# Side-chain swaps in a minibinder against a sigma-70 region 4 protein

The target is an RNA polymerase sigma factor 70 region 4 type 2 domain-containing protein from Anaerovibrio lipolyticus, and the sequence used may represent only one domain.

Target sequence: MNDYVRLTKDYIKEMDLYEVHEKIIVARKKDLEESIKDVSTKIVKYEQNPGGSSELTTVEAETAKRLEWEKKLKQCDNELKTLRQHINRMKKCMEGLTQEEQEMLRLHYCVGATYDEMSDLMGWSSRTCKRRIHDIRDKVSLMLFGDKMKASYRFIEVDS

The site is mostly helical and draws on two stretches of the target, Asp16 to Asp31 and Gln99 to Met122. Both mix charged and hydrophobic side chains, and the second includes a loop at Gly112 and Ala113.

The starting design is a helical minibinder of 94 residues that cannot be placed on the target with confidence.

Starting sequence: SSSSSSKDAFKKLQNIIHRFISAIKELRSKVGSSSDEEAVKKKFEKLEKEFNADLDAIVKNSDDEELEYVKDAIKRQVKRIISIIIKYIIRKNQ

All structures and effects on binding described here are computed predictions, not laboratory measurements. Each variant is built on and compared with the reference, the best design up to that point.

## Alanine 73 to tyrosine and tyrosine 88 to arginine

Both swaps lie in the binder's third helix, where neither original residue has a reliable partner. Predicted affinity decreases. The variant's placement is also uncertain, so contacts cannot explain the result, and the pair is dropped.

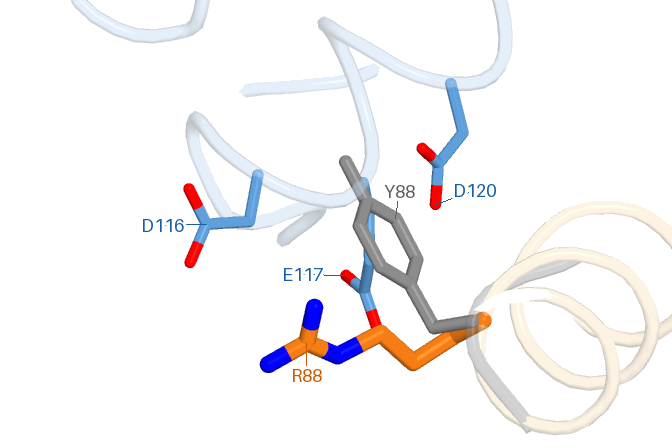
Tyrosine 88 to arginine near target Asp116, Glu117 and Asp120, with the old binder overlaid on the new pose (old side chain gray, new one orange, target residues blue). Throughout, dashed lines are the polar contacts of just the one model drawn; the discussion ignores those that don't recur across predictions.

## Alanine 57 to glutamate and lysine 87 to arginine

Ala57 sits in the binder's second helix and Lys87 in its third, and neither has assignable contacts. The pair brings a predicted loss and is discarded. With the binding mode still unresolved, no structural cause can be given.

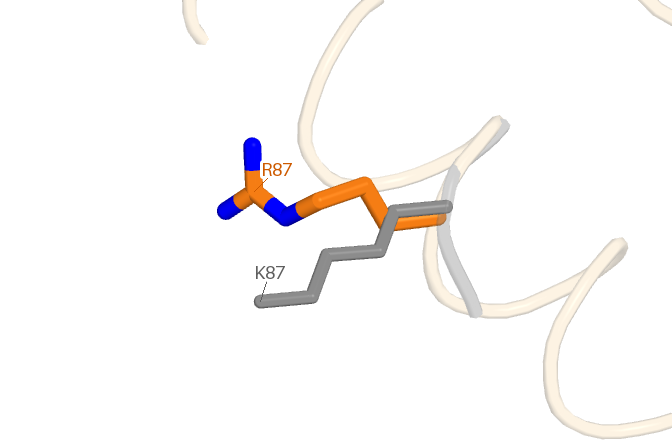
Lysine 87 to arginine, with the old binder overlaid on the new pose and no target residue near enough to draw.

## Isoleucine 81 to valine

This swap removes one carbon from a third-helix side chain whose partners are unknown. Again predicted affinity decreases. No trustworthy pose emerges to show why, and the starting design remains the reference.

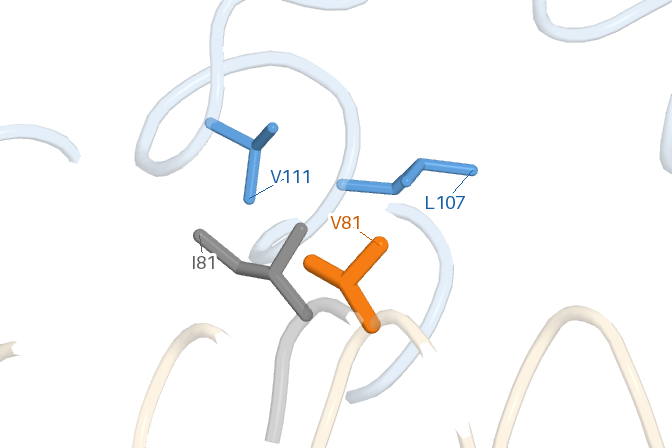
Isoleucine 81 to valine, with target Leu107 and Val111.

## Lysine 92 to arginine

Binder Lys92, near the end of the third helix, likewise has no defined partner. Predicted affinity increases, and the variant becomes the reference. The binder now adopts a confident pose, in which Arg92 rests against target Asp120 and Leu121 and forms a salt bridge with the aspartate. Both residues are positive, so the benefit probably comes from arginine's longer reach and broad, hydrogen-bonding guanidinium group.

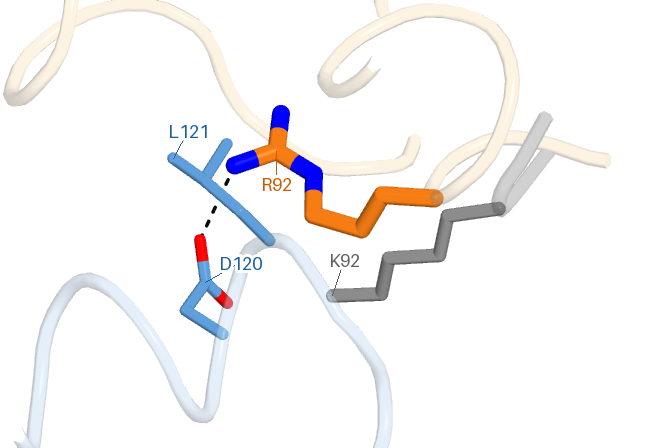
Lysine 92 to arginine, with target Asp120 and Leu121.

## Lysine 87 to arginine

In the new reference, binder Lys87 lies against target Glu103 and forms a salt bridge with it. Exchanging it for arginine, this time alone, causes a large predicted loss. The pose is no longer credible, and lysine stays. Since the charge is conserved, this position may depend on lysine's slimmer tip.

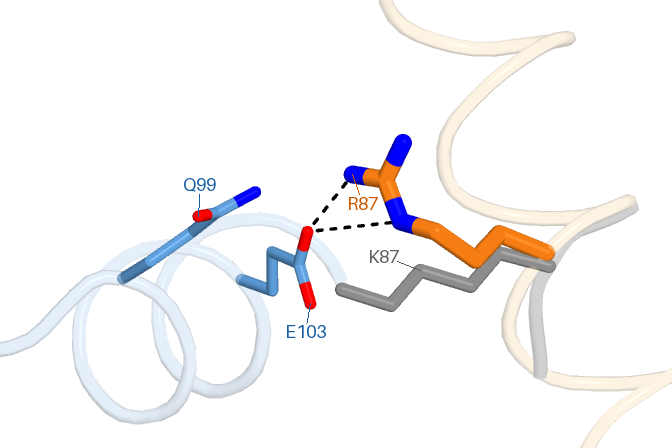
Lysine 87 to arginine, with target Gln99 and Glu103.

## Isoleucine 84 to tryptophan

Binder Ile84, in the third helix, nestles among target Glu103, Arg106 and Leu107. With tryptophan in its place, predicted affinity decreases sharply and the swap is rejected. The variant has no dependable placement, plausibly because the bulky indole ring cannot fit a space suited to isoleucine's shape.

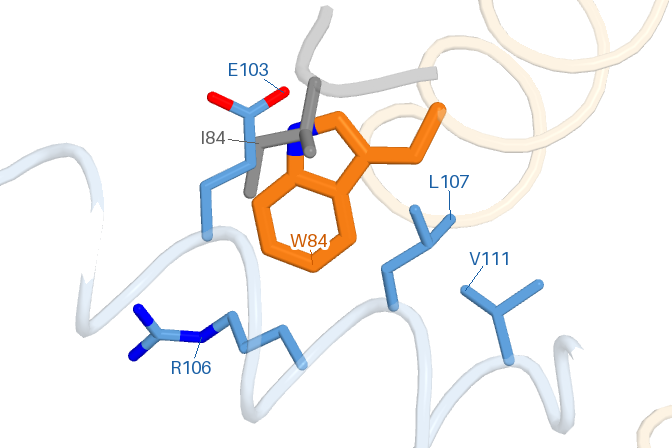
Isoleucine 84 to tryptophan, with target Glu103, Arg106, Leu107 and Val111.

## Phenylalanine 10 to tyrosine

This swap adds a hydroxyl to Phe10, a residue of the binder's first helix that only grazes target Ile24. The result is a predicted gain, and Tyr10 joins the reference. The contacts do not explain it: the tyrosine has no persistent target partner, and binder Arg76 now approaches the similarly charged target Lys23.

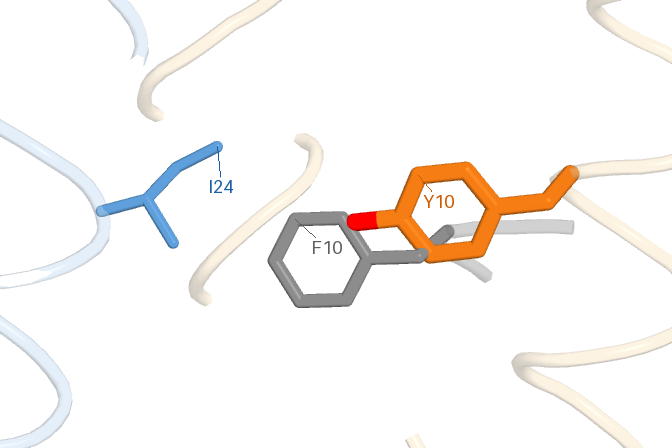
Phenylalanine 10 to tyrosine, with target Ile24.

## Tyrosine 88 to asparagine

Binder Tyr88 hydrogen-bonds to target Glu103 and lies against that residue, Leu107, Leu121 and Met122. A large predicted loss follows its replacement, so tyrosine is retained. The variant cannot be positioned reliably. Asparagine can still form hydrogen bonds, but it is probably too short and polar to cover this hydrophobic patch.

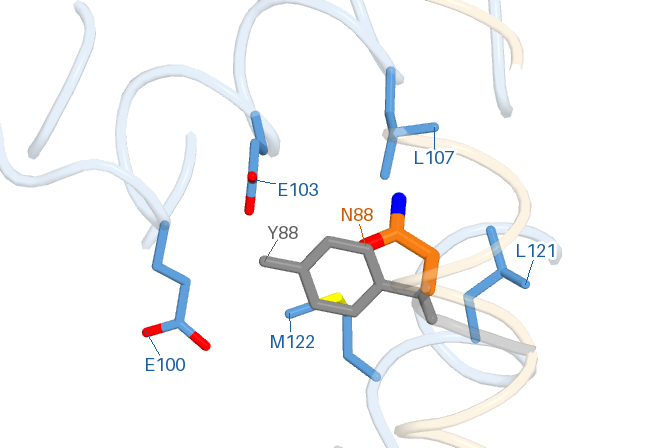
Tyrosine 88 to asparagine, with the variant overlaid on the earlier pose beside target Glu100, Glu103, Leu107, Leu121 and Met122.

## Arginine 80 to aspartate

Binder Arg80, in the third helix, forms a salt bridge with target Asp16 while lying against the like-charged target Arg106. Reversing its charge decreases predicted affinity, and the reference is unchanged.

Asp80 makes no lasting contact with the target. Binder Arg28 also loses a salt bridge to target Asp120, binder Ile81 leaves target Val111, and binder Arg76 moves away from target Lys23. Aspartate might seem a good partner for Arg106, but it is likely too short, and it forfeits the pairing with Asp16.

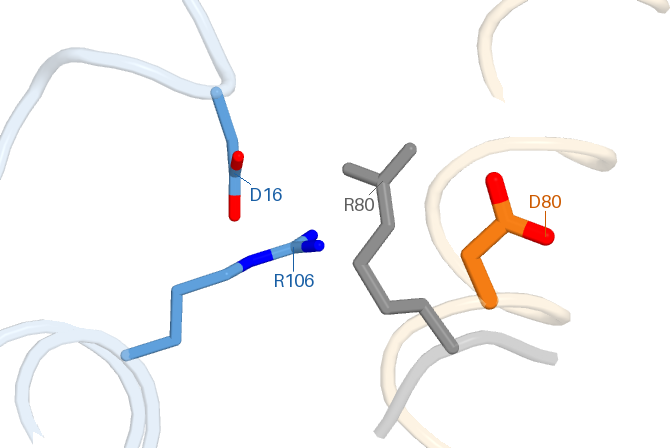
Arginine 80 to aspartate, with target Asp16 and Arg106.

## Lysine 7 to glutamate and arginine 28 to leucine

Both positions belong to the binder's first helix. Lys7 has no regular target partner, whereas Arg28 touches target Glu117 and Leu121 and forms salt bridges with Glu117 and Asp120. Together the swaps yield a predicted gain and are carried forward.

Glu7 remains off the interface, and Leu28 still meets Glu117 and Leu121. Binder Ile85 gains contact with target Leu107, while binder Arg92 loses its salt bridge to Asp120. Closer nonpolar packing may outweigh the lost ion pairs, although neither swap can be credited alone.

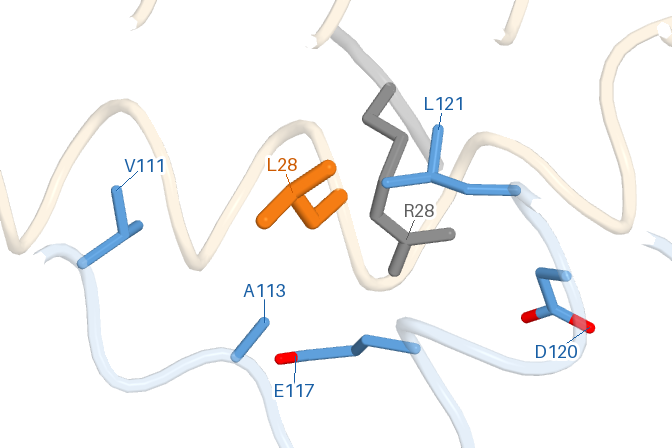
Arginine 28 to leucine, with target Val111, Ala113, Glu117, Asp120 and Leu121.

## Arginine 76 to lysine and arginine 91 to lysine

In the binder's third helix, Arg76 sits near the positive target Lys23, and Arg91 forms a salt bridge with target Glu100. Predicted affinity is essentially unchanged, so the reference stands. Lys76 no longer engages the target, and Lys91 only brushes Glu100. Relief of a repulsion may offset the loss of an attraction, or both may be unimportant.

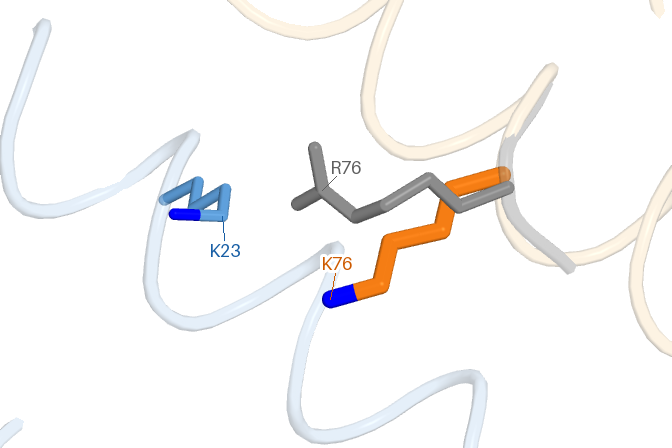
Arginine 76 to lysine, with target Lys23.

## Tyrosine 69 to valine and isoleucine 89 to leucine

These swaps lie toward opposite ends of the binder's third helix. Tyr69 rests on target Lys23 and Ala27, and Ile89 just reaches target Leu121. Predicted affinity increases, and both enter the reference.

Val69 keeps only a light touch on Lys23 and Ala27, whereas Leu89 settles against Leu121. Binder Leu28 loses contact with Leu121, as does binder Ile85 with target Leu107. Leucine's branching may suit Leu121 better, or removing the ring may let the helix reseat; the pair does not separate these effects.

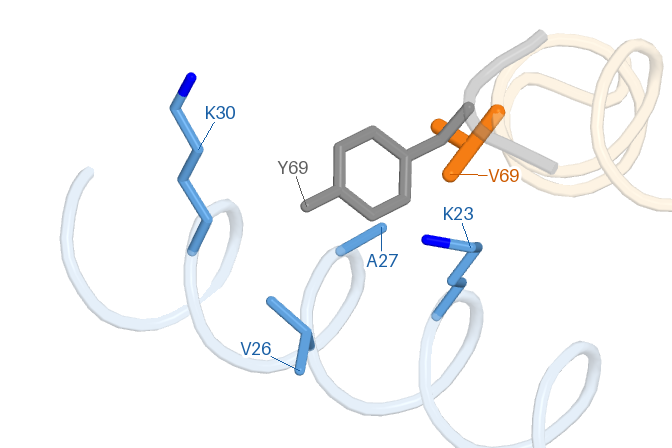
Tyrosine 69 to valine, with target Lys23, Val26, Ala27 and Lys30.

## Serine 3 to leucine and arginine 91 to lysine

Ser3, at the start of the binder's first helix, has no consistent target contact, and binder Arg91 now merely skims target Glu100. There is no appreciable predicted change, and neither swap is kept. Neither Leu3 nor Lys91 holds a target partner, which suggests that both positions are peripheral.

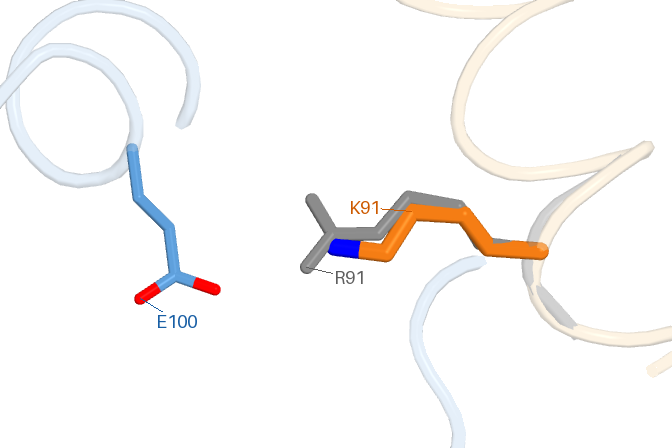
Arginine 91 to lysine, with target Glu100.

## Glutamine 77 to valine and tyrosine 88 to phenylalanine

In the binder's third helix, Gln77 leans on target Asp16. Tyr88 hydrogen-bonds to target Glu103 and also meets Leu121 and Met122. Predicted affinity holds level, leaving the reference in place.

Val77 still touches Asp16. Phe88 lacks the hydrogen bond but contacts target Glu100, Glu103, Leu107, Leu121 and Met122. Binder Leu28 regains Leu121, and binder Ile85 reaches both Leu107 and Leu121. Set beside the asparagine variant, this suggests that the ring matters more than the hydroxyl, though the accompanying swap clouds the comparison.

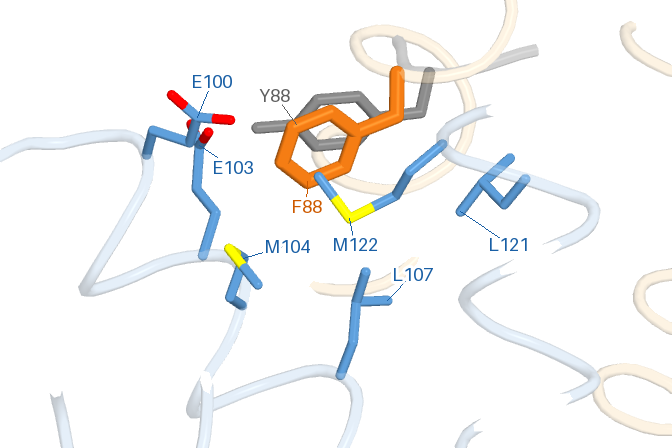
Tyrosine 88 to phenylalanine, with target Glu100, Glu103, Met104, Leu107, Leu121 and Met122.

## Glutamate 66 to lysine

Binder Glu66, early in the third helix, lies against target Arg28 in a salt bridge. The charge reversal produces a predicted loss and is not adopted.

Lys66 instead meets target Ala27 and Lys30 and pairs with target Asp31. Binder Ile24 gains contact with target Val111, but binder Lys25 loses its hydrogen bond to the backbone of target Gly112. The new salt bridge apparently comes with a shift that costs more than it returns.

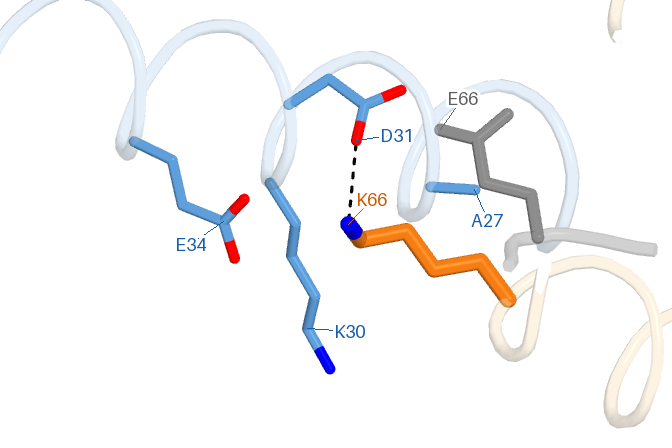
Glutamate 66 to lysine, with the old binder overlaid on the new pose beside target Ala27, Lys30, Asp31 and Glu34.

## Serine 33 to proline

Ser33 ends the binder's first helix and has no stable target partner. With proline there, predicted affinity decreases, so serine remains.

Pro33 also stays clear of the target, yet binder Lys25 loses its bond to target Gly112 and binder Glu66 its bridge to target Arg28. Binder Ile24 meets target Val111, and binder Glu65 withdraws from target Asp31. Proline restricts the backbone and lacks an amide hydrogen, so it may alter the helix end and displace distant contacts.

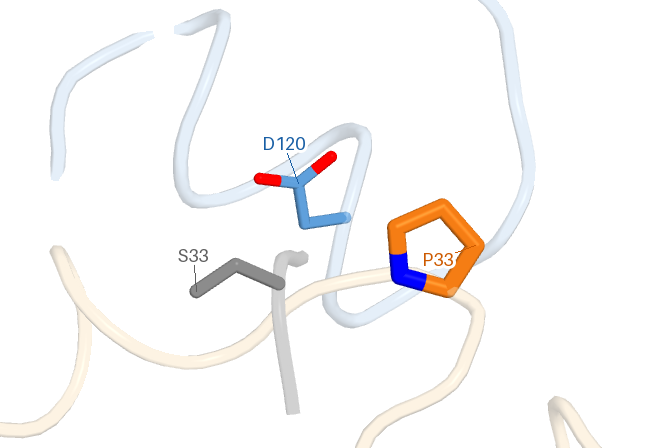
Serine 33 to proline, with the old binder overlaid on the new pose beside target Asp120.

## Valine 31 to glutamate and glycine 32 to aspartate

Near the end of the binder's first helix, Val31 rests against target Asp120 and Gly32 lightly touches it. The outcome is a predicted loss, and the pair is set aside.

Neither new residue maintains target contact. Binder Leu28 regains target Leu121, but binder Glu66 loses its bridge to target Arg28, and binder Val70 leaves target Ile24. Repulsion between the added carboxylates and Asp120 is a likely cause, though their shares cannot be distinguished.

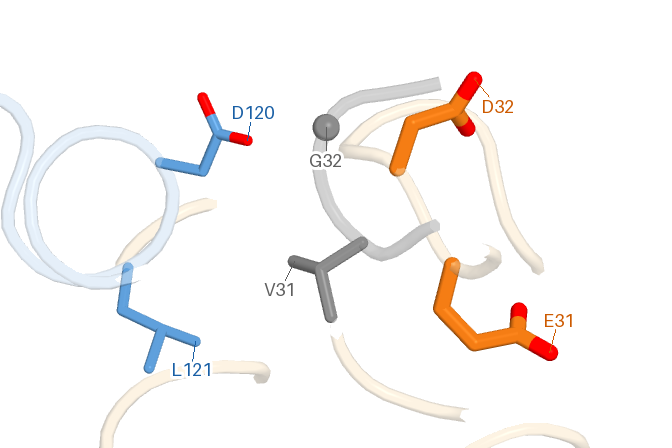
Valine 31 to glutamate and glycine 32 to aspartate, with target Asp120 and Leu121.

## Isoleucine 84 to leucine

Binder Ile84 still contacts target Glu103, Arg106 and Leu107, and leucine changes its branching without changing its size. Predicted affinity decreases steeply, and isoleucine is kept.

Leu84 retains Glu103 and Leu107 but not Arg106. Binder Lys87 no longer lies against Glu103, and binder Lys25 loses its bond to target Gly112. New contacts from binder Leu28 to target Ala113, Ser29 to Glu117 and Tyr88 to Leu107 do not compensate. Taken with the tryptophan variant, this points to a need for isoleucine's particular shape.

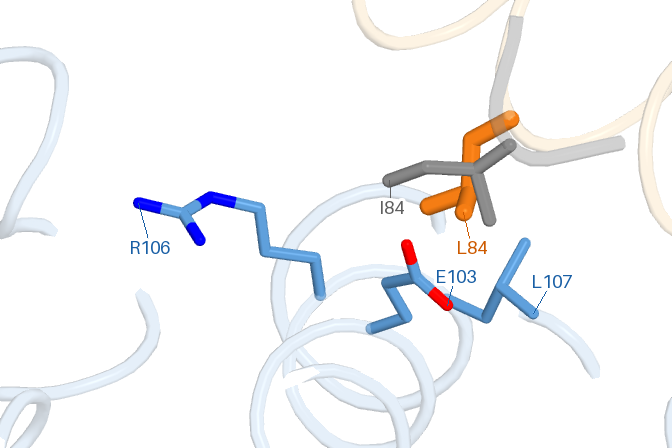
Isoleucine 84 to leucine, with target Glu103, Arg106 and Leu107.

## The final design and the target's preferences

The best design overall carries lysine 7 to glutamate, phenylalanine 10 to tyrosine, arginine 28 to leucine, tyrosine 69 to valine, isoleucine 89 to leucine and lysine 92 to arginine. It shows a large predicted gain over the start and has a confidently modelled interface.

Final sequence: SSSSSSEDAYKKLQNIIHRFISAIKELLSKVGSSSDEEAVKKKFEKLEKEFNADLDAIVKNSDDEELEVVKDAIKRQVKRIISIIIKYLIRRNQ

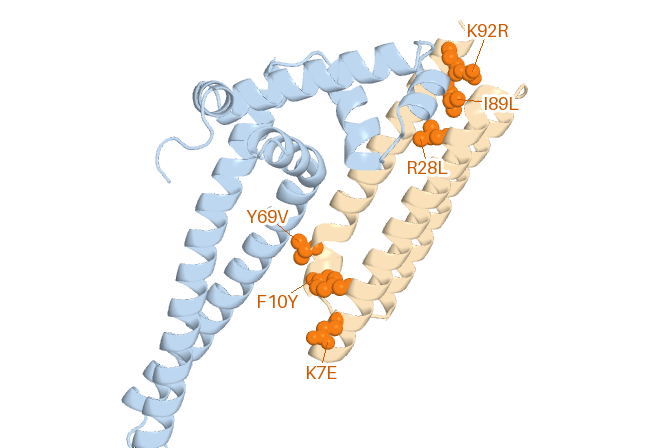
The final complex, with the target pale blue, the binder pale orange and the side chains that differ from the start as orange spheres.

The predictions favor an interface carried by the binder's third helix. It needs isoleucine at 84 against target Glu103, Arg106 and Leu107, lysine at 87 paired with Glu103, and an aromatic ring at 88 over Leu121 and Met122. Arginine is preferred at 92, where it finally touches Leu121 and hydrogen-bonds to the backbone of Asp120. Leucine at 89 also meets Leu121, although it is tested only in a pair.

Further along the site, the predictions favor a positive residue at binder position 80 for target Asp16 and a negative one at 66 for target Arg28. Binder Val70 and Ile74 cover target Val20, and Ile81 covers Val111. From the first helix, Lys25 bonds to the backbone of target Gly112, while Leu28 and Val31 rest on Glu117 and Asp120 respectively.

The swaps to avoid, by the same predictions, are charge reversals at binder positions 66 and 80, an acidic pair at 31 and 32, proline at 33 and a small polar residue at 88. At 84 and 87, even conservative swaps bring large predicted losses, so shape appears to count there as much as chemical class.